Biochemist: The target is a bacterial regulatory protein of the ArsR family, from Pseudomonadota: MSEKTTHPSVEEIELSAVLAALVDAKRRYIVQEFLKLEKGTERHCSAFNLNLSKATTSHHFRKLREAGLISQTDLGNRSVATLRYDDIEQRFPGLLALIANEDNDGVTS

The starting binder is a nanobody: QVQLQESGGGLVQPGGSLRLSCAASGSISSFEGMGWYRQPPGKQREWVATILRKGYLHYADSVKGRFAISRDNAKNTVYLQMNDLKPEDTAVYYCNAVDKGVLSWGQGTQVTVSS

Predicted structure:
């Protein structure tokens, strides 16, 4: 299996990288949608109805992955993601609660 | 700032149950979220469970299916029902809350699972 999809370890997750990833409202919306699901639920990027090109959607998921907010798994014919809930709550208690309660009017139309 | 006080800890045998309570000084119905963390002896604090204002529940893998977080808004209290306890659940358990963007922690309650 390829090792090219990399994720920071929990100790490598940095606040500055997490905040940079979360500046974008579409990425906060993606996290909010994961927070509605049972922890560990996998989703393909198309399940989020972002009204974006495939390339732009892939870019957003890559930014979330590189910051340590999601874990992506390559299944050969598709890629699925899950929220790294344990790691983010371990490193930054309460951050996900703030994101979950943000009003994201107009992120999807 | 919200004050939080945990209670319900104690000594229990493996396979047993305990219910932890966390009483808050403010109205928990408005909090962005509340949760439980634990610190096992000699280890870092680790996340256990969260209840979000909208009612979504999340659990660490190590406790899923055995622990249940709940809240009683009328009593301003969040609970952690712990079933099928194992020695590795031994820790000081801390409640936390986010209210108006401010994170507050309780003082902790000891849970010891030993035969």
């Amino acid at each position: 299996m390829s090792e090219k999809t990399t994720h920071p370890s929990v100790e490598e997750i940095e606040l500055s990288a997490v905040l940079a990833a979360l500046v974008d409202a579409k990425r906060r919306y993606i996290v909010q949608e994961f927070l509605k699901l049972e922890k560990g639920t996998e989703r393909h990027c198309s399940a989020f109805n972002l009204n974006l090109s495939k390339a732009t959607t892939s870019h957003h998921f890559r930014k979330l992955r590189e910051a340590g907010l999601i874990s992506q798994t390559d299944l050969g014919n598709r890629s699925v993601a899950t929220l790294r809930y344990d790691d983010i709550e371990q490193r930054f208690p309460g951050l996900l609660a703030l994101i979950a309660n943000e009003d994201n009017d107009g992120v999807t139309s | 700032q919200v004050q939080l006080q945990e209670s319900g800890g104690g000594l229990v045998q493996p396979g047993g149950s305990l219910r932890l309570s966390c009483a808050a000084s403010g109205s928990i119905s408005s909090f962005e979220g509340m949760g439980w963390y634990r610190q096992p002896p000699g280890k870092q604090r680790e996340w256990v469970a969260t209840i979000l204002r909208k009612g979504y529940l999340h659990y660490a893998d190590s406790v899923k299916g055995r622990f249940a977080i709940s809240r009683d808004n009328a009593k301003n209290t969040v609970y952690l029902q712990m079933n099928d306890l194992k020695p590795e659940d031994t820790a000081v358990y801390y409640c936390n809350a986010v209210d108006k963007g401010v994170l507050s922690w309780g003082q902790g309650t000891q849970v010891t699972v030993s035969s």

Where do they meet?

Structural biologist: On the target's helical residues 35–36, 85–90 and 97–101 and adjoining loops. All structures and outcomes here are computed, not measured. Numbering is sequential along each chain, with no antibody scheme. The binder uses its three CDR loops and its framework, where Trp47 lies against target Tyr85 and Glu89, and Asp61 and Lys64 form salt bridges with target Lys39 and Glu38.

Biochemist: The first trial makes two replacements in the binder, p.Tyr59Lys in CDR2 and p.Leu103Phe in CDR3. Tyr59 grazes target Lys39, and Leu103 rests on target Pro93. Which way does predicted affinity move?

Structural biologist: Downward. Lys59 makes a backbone hydrogen bond to target Lys39, but Phe103 shifts to target Gly94 and Leu98, and binder Tyr37 loses its bond to the target's Glu89 backbone. The larger ring may displace that part of the interface.

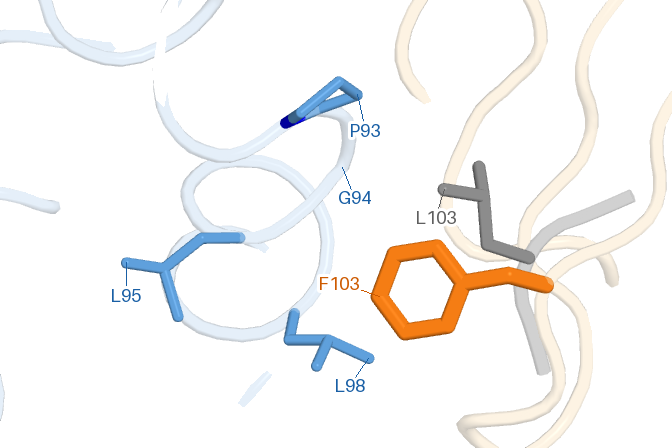
Replacement p.Leu103Phe near target Pro93, Gly94 and Leu98, with the old side chain gray, the new one orange and target residues blue. Only one of the repeated predictions is pictured each time, with dashes for its possible hydrogen bonds; a bond that most other predictions lack is treated as absent in the text.

Biochemist: Back on the starting design, take p.Gly33Ala in CDR1 with p.Arg53Tyr in CDR2. Gly33 brushes target Ala97, while Arg53 lies against target Asn101 and hydrogen-bonds to it. Is the interaction likely to be reinforced?

Structural biologist: No, likely badly undermined, with no reliable placement of the binder. Position 33 may lack room for a methyl group, or a rigid ring may serve Asn101 poorly.

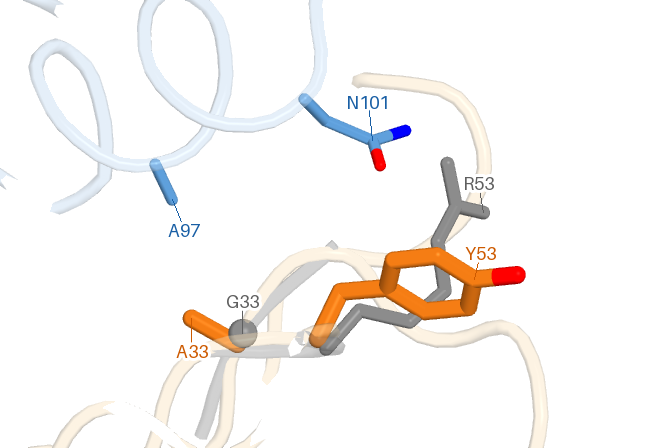
Replacements p.Arg53Tyr and p.Gly33Ala near target Ala97 and Asn101.

Biochemist: What about p.Arg53Trp with p.Leu103Lys, at the contacts with target Asn101 and Pro93? Does the modelled complex tighten or loosen?

Structural biologist: It loosens greatly, and no dependable arrangement emerges. Either a bulky ring beside Asn101 or a charge against nonpolar Pro93 could be responsible.

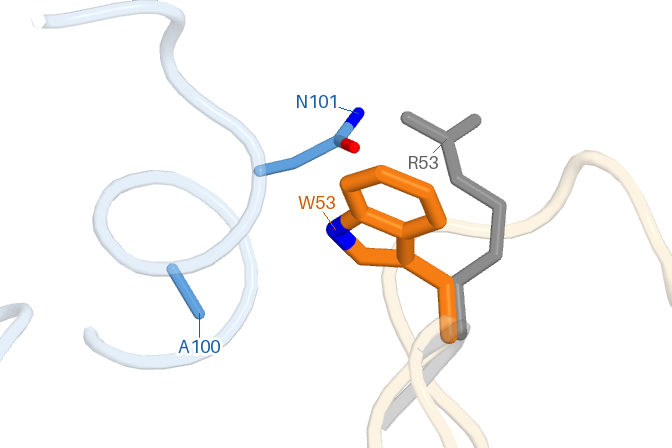
Replacement p.Arg53Trp near target Ala100 and Asn101.

Biochemist: Consider p.Leu52Phe in CDR2 with p.Leu103Pro. The leucines touch target Ala97 and Pro93, respectively. Would the binder be expected to hold more firmly?

Structural biologist: No, less firmly. Phe52 spreads across target Leu35, Leu96, Ala97 and Ala100, but Pro103 hardly reaches Pro93. Lost packing there, or proline's constrained backbone, may outweigh anything the ring adds.

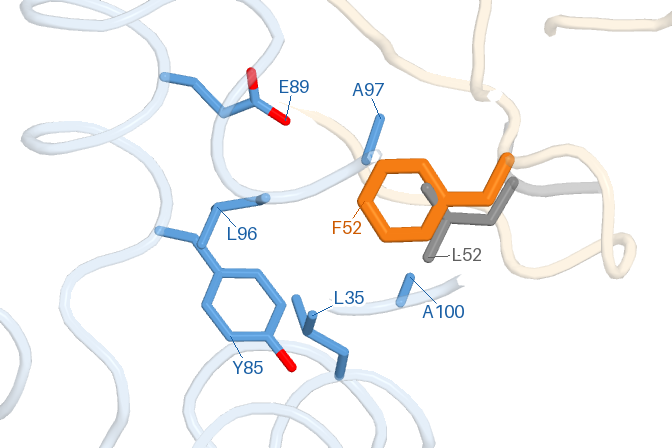
Replacement p.Leu52Phe among target Leu35, Leu96, Ala97 and Ala100.

Biochemist: Next are p.His58Tyr in CDR2 and p.Asn96Trp in CDR3. His58 hydrogen-bonds to the target backbone at Leu35 and Leu37 and touches Leu35, Lys39 and Tyr85. Binder Asn96 skims target Pro93. A predicted gain or loss?

Structural biologist: A large loss. Tyr58 keeps the Leu35 bond and the packing on Lys39 and Tyr85, but drops the Leu37 bond. Trp96 meets target Gly94. Both are bigger than what they replace, so crowding is plausible.

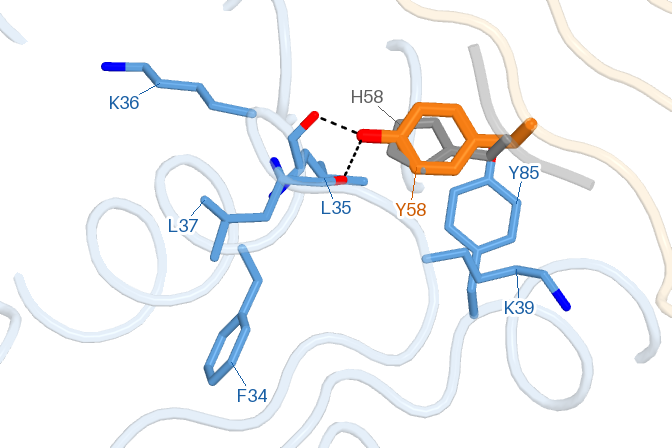
Replacement p.His58Tyr near target Leu35, Leu37, Lys39 and Tyr85.

Biochemist: Now p.Glu32Thr in CDR1 with p.Leu52Val. Glu32 lies along target Ala97, Leu98 and Asn101, bonding to Asn101 through its backbone, and Leu52 also touches Ala97. Where does computed affinity go?

Structural biologist: Sharply downward, leaving the binder's position uncertain. Both new side chains are shorter and branch near the backbone, so they may fall short of that helix.

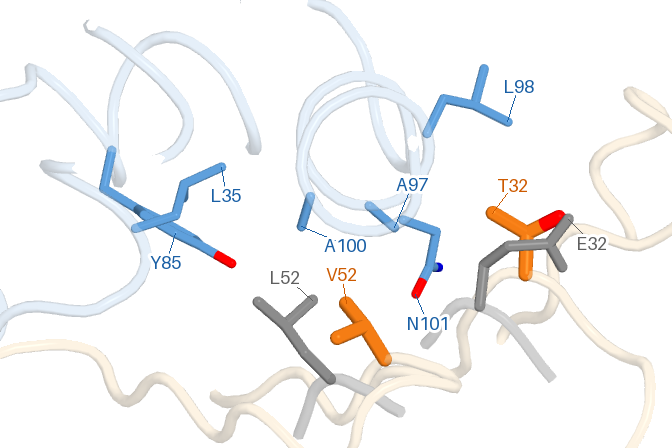
Replacements p.Glu32Thr and p.Leu52Val near target Ala97, Leu98 and Asn101.

Biochemist: Suppose p.Glu32Thr comes with p.Tyr56Arg in CDR2, where Tyr56 leans on target Lys36. Is reinforcement likely?

Structural biologist: No, the interaction is likely much weakened, with no trustworthy fit. Arginine could repel Lys36, though threonine at 32 is a suspect shared with the previous trial.

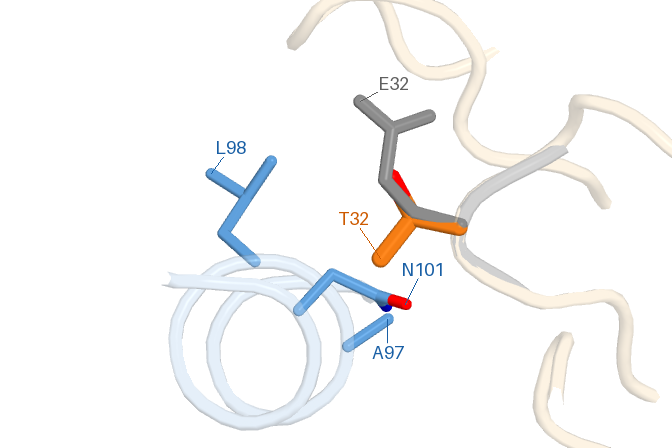
Replacement p.Glu32Thr, laid onto the earlier design's pose, near target Ala97, Leu98 and Asn101.

Biochemist: And p.Glu32Leu with p.Leu103Tyr, at the contacts with the target's Ala97 helix and Pro93? Tighter or looser in the model?

Structural biologist: Much looser, without a settled orientation. Leucine may not substitute for glutamate's polar tip, and tyrosine may be too large beside Pro93.

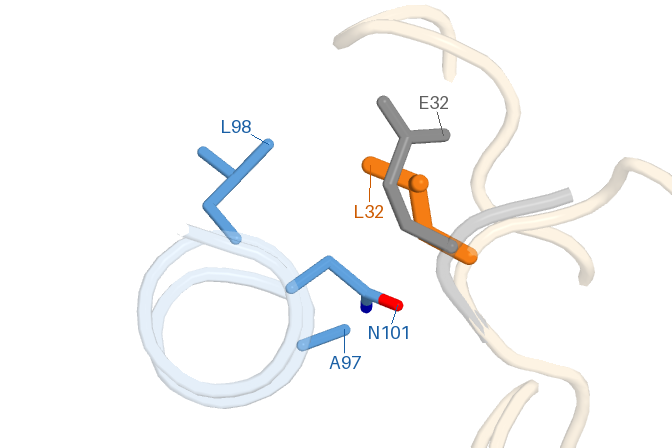
Replacement p.Glu32Leu near target Ala97, Leu98 and Asn101.

Biochemist: Take p.Tyr56Pro with p.Leu103Ile, where the old residues cover target Lys36 and Pro93. Is a firmer hold predicted?

Structural biologist: No, a far weaker one. Pro56 only grazes target Leu35 and Lys36, Ile103 scarcely meets Pro93, and binder Tyr37 loses its bond to the target's Glu89 backbone. Isoleucine matches leucine in size, so shape may matter at 103.

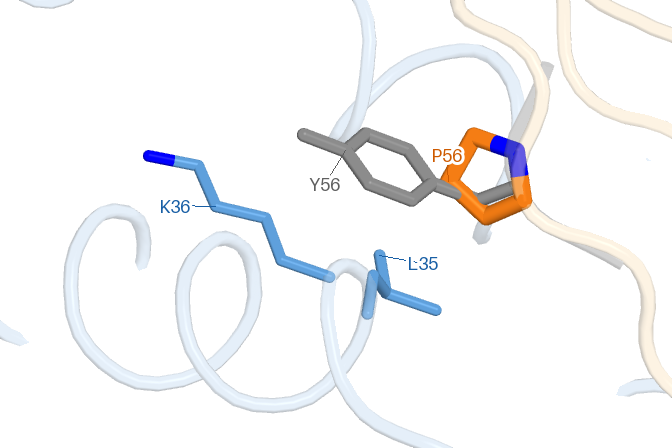
Replacement p.Tyr56Pro beside target Leu35 and Lys36.

Biochemist: In CDR2, p.Thr50Val comes with p.Tyr59Phe. Thr50 lightly touches target Tyr85 and Glu89, and Tyr59 brushes target Lys39. Gain or loss for modelled binding?

Structural biologist: A heavy loss, with no convincing placement. Those faint contacts don't explain it. Each replacement removes a hydroxyl, which might matter near the charged Glu89 or within the nanobody itself.

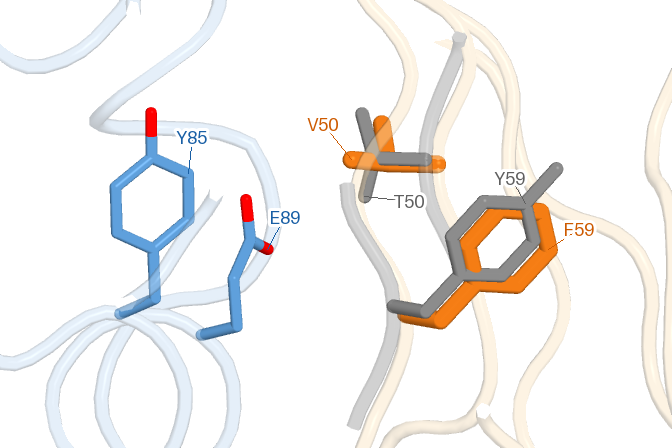
Replacements p.Thr50Val and p.Tyr59Phe, with target Tyr85 and Glu89.

Biochemist: Then p.Arg53Lys with p.Lys54Gln, also in CDR2. Arg53 bonds to target Asn101, while Lys54 has no consistent partner. Which way does predicted affinity move?

Structural biologist: Upward, and this becomes the running best. Lys53 still lies against Asn101, though without the hydrogen bond. Gln54 bonds to Asn101 and to the target's Ala100 backbone. An amide can both donate and accept hydrogen bonds, which probably suits this polar spot, but neither replacement is tested alone.

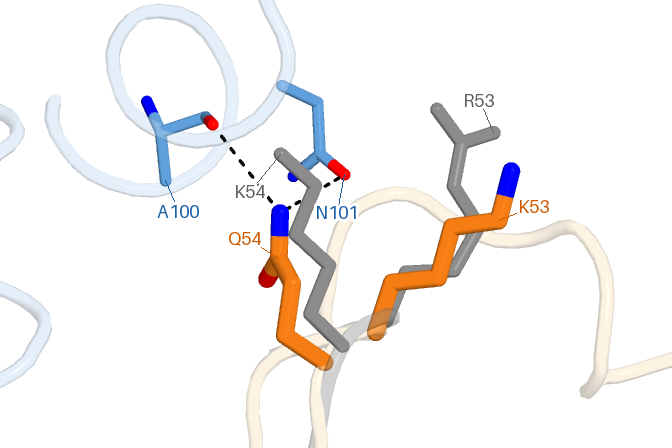
Replacements p.Arg53Lys and p.Lys54Gln beside target Ala100 and Asn101.

Biochemist: On that design, consider p.Thr50Asn with p.Leu52Trp. Thr50 now hydrogen-bonds to target Glu89, and Leu52 touches target Ala97. Is the interaction likely to be reinforced?

Structural biologist: No, likely undermined. Asn50 bonds to target Tyr85 and Glu89, and Trp52 covers target Leu35, Tyr85, Leu96, Ala97 and Ala100. However, binder Lys53 leaves Asn101, and His58 loses its bonds to the target backbone. The big ring may push its neighbours out of place.

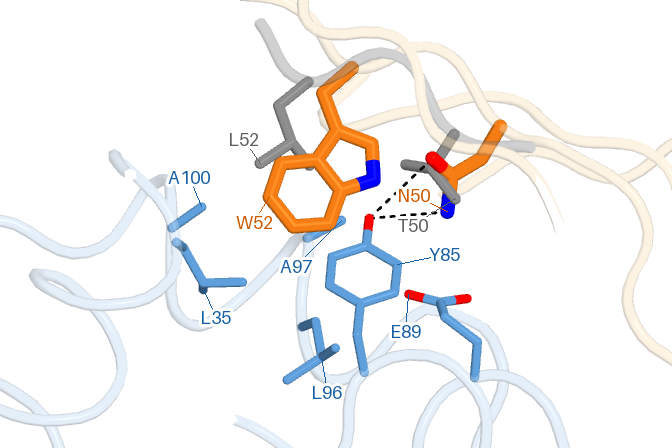
Replacements p.Leu52Trp and p.Thr50Asn near target Leu35, Tyr85, Glu89 and Ala97.

Biochemist: What of p.Tyr56Trp with p.Val98Ile in CDR3? Tyr56 rests on target Lys36, and binder Val98 on target Gly94 and Leu98. Does the modelled complex tighten?

Structural biologist: It loosens. Ile98 keeps the same partners and Trp56 adds target Leu35, but binder His58 loses its Leu37 backbone bond and its packing on Lys39. Again, extra bulk may disturb a neighbour.

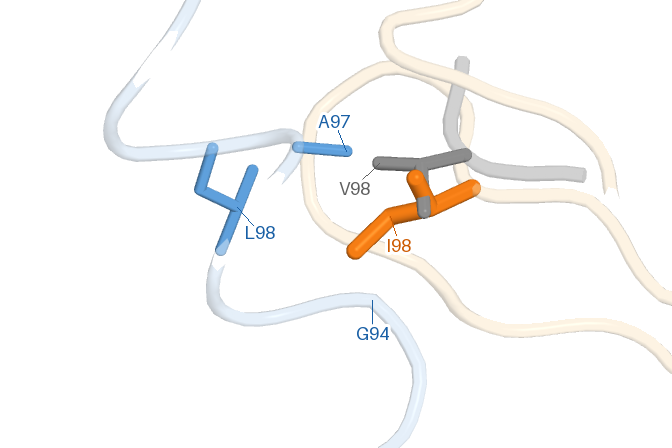
Replacement p.Val98Ile near target Gly94, Ala97 and Leu98.

Biochemist: Now p.Leu52Phe returns, with p.His58Asn. Leu52 touches target Ala97. His58 bonds to the target's Leu35 and Leu37 backbone and to Tyr85, and packs against Leu35, Lys39 and Tyr85. Would the predicted hold be firmer?

Structural biologist: Yes, firmer, and both enter the running best. Phe52 reaches target Leu35, Tyr85, Leu96, Ala97 and Ala100, and binder Val98 gains Ala97. Asn58 stays against Lys39 and Tyr85 without histidine's hydrogen bonds, so those appear dispensable. Perhaps the smaller residue fits more easily.

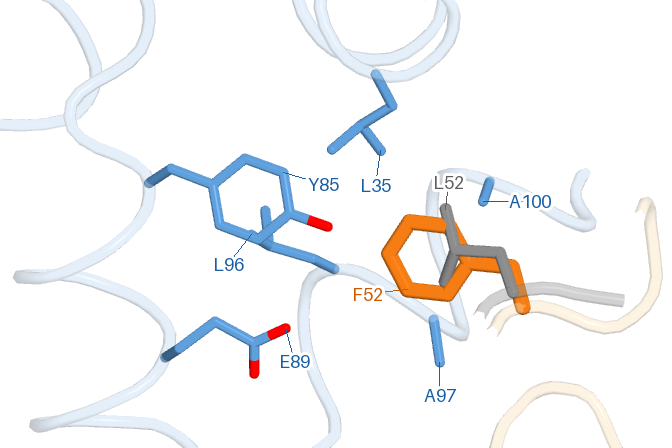
Replacement p.Leu52Phe among target Leu35, Tyr85, Leu96, Ala97 and Ala100.

Biochemist: From there, take p.Tyr56Arg with p.Asn58Asp. Tyr56 contacts target Lys36, and Asn58 target Lys39 and Tyr85. A computed gain or loss?

Structural biologist: A large loss, with no credible arrangement. Arginine again faces a lysine. Aspartate might pair with Lys39, but burying its charge against Tyr85 could be costly.

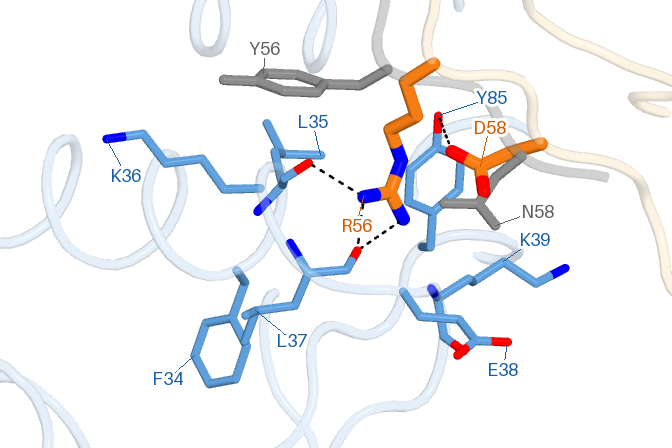
Replacements p.Tyr56Arg and p.Asn58Asp near target Lys36, Lys39 and Tyr85.

Biochemist: How about p.Gln54Glu with p.Leu103Ile? Gln54 bonds to target Ala100 and Asn101, and Leu103 sits on target Pro93. Where does predicted affinity go?

Structural biologist: Steeply downward, and the binder cannot be placed with confidence. Glutamate lacks the amide's hydrogen-bond donor, which a backbone carbonyl would need. Isoleucine at 103 also featured in an earlier loss, so the cause stays open.

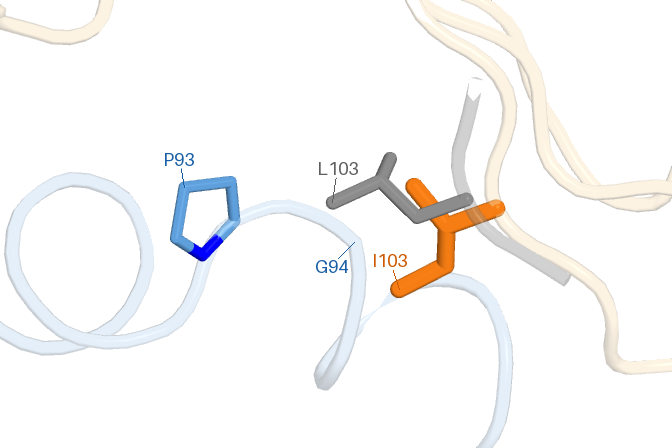
Replacement p.Leu103Ile near target Pro93 and Gly94.

Biochemist: In CDR1, p.Glu32Asp comes with p.Gly33Val. Glu32 touches target Ala97 and Asn101, keeping its backbone bond, and Gly33 brushes Ala97. Is reinforcement likely?

Structural biologist: No, the interaction is likely severely undermined, and its geometry is unresolved. Aspartate keeps the charge but shortens the reach, while valine may crowd a spot that suits glycine.

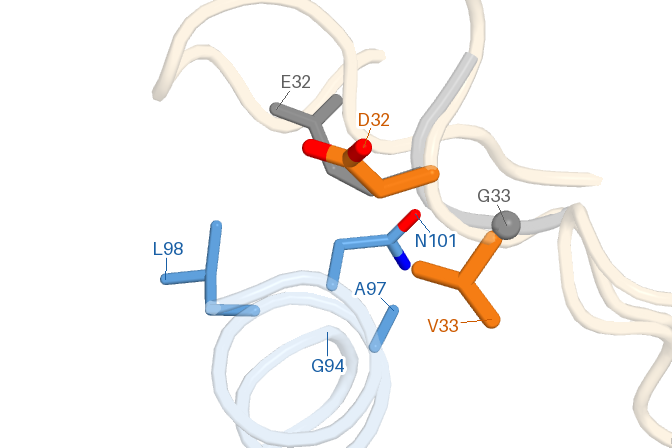
Replacements p.Glu32Asp and p.Gly33Val, laid onto the earlier design's pose, near target Ala97 and Asn101.

Biochemist: Consider p.Phe52Leu with p.Leu57Ile in CDR2. Phe52 spans target Leu35, Tyr85, Leu96, Ala97 and Ala100, while Leu57 has no lasting target contact. Does the modelled complex tighten or loosen?

Structural biologist: It tightens, giving a new running best. Leu52 returns to touching just Ala97, and Ile57 has no steady partner either. The contacts don't explain the gain; isoleucine might help shape the loop. The ring at 52 is apparently unnecessary.

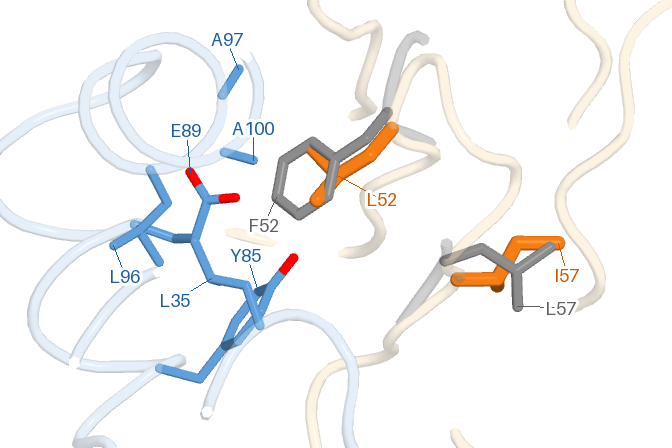
Replacement p.Phe52Leu near target Leu35, Tyr85 and Ala97, from the trial that includes p.Leu57Ile.

Biochemist: Which design is best overall?

Structural biologist: That one, carrying p.Arg53Lys, p.Lys54Gln, p.Leu57Ile and p.His58Asn, all in CDR2. It is predicted to bind far better than the start, with a confidently modelled interface: QVQLQESGGGLVQPGGSLRLSCAASGSISSFEGMGWYRQPPGKQREWVATILKQGYINYADSVKGRFAISRDNAKNTVYLQMNDLKPEDTAVYYCNAVDKGVLSWGQGTQVTVSS

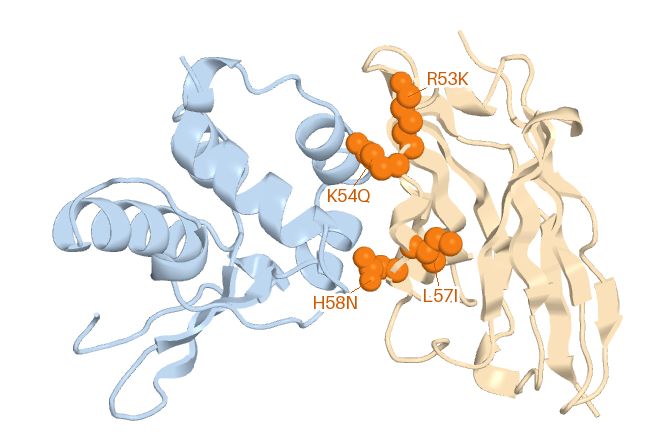
The whole final complex, with the target pale blue, the binder pale orange and side chains that differ from the start as orange spheres.

Biochemist: So what does this target want from a binder?

Structural biologist: The predictions favor flexible Lys53 and neutral, polar Gln54 at target Ala100 and Asn101, compact Asn58 against target Lys39 and Tyr85, and Ile57 alongside. They favor keeping long Glu32, tiny Gly33 and moderately sized hydrophobic Leu52 and Val98 around target Ala97. The same goes for Thr50's hydroxyl at target Glu89, Tyr56's ring on target Lys36, and Leu103 on target Pro93.

The binder's framework carries much of the rest, though no trial varies it: Tyr37, Arg45 and Trp47 around target Glu89 and Gln90, Trp105 on target Pro93, and the salt bridges from Asp61 and Lys64.

The predictions disfavor tryptophan at binder 52, 53 or 56, arginine or proline at 56, acids at 54 or 58, and every replacement tried at 32, 33 or 103. Since replacements always come in pairs, each warning is provisional. Broader contact from a bulkier residue is no dependable route to better predicted binding, especially when its neighbours lose theirs.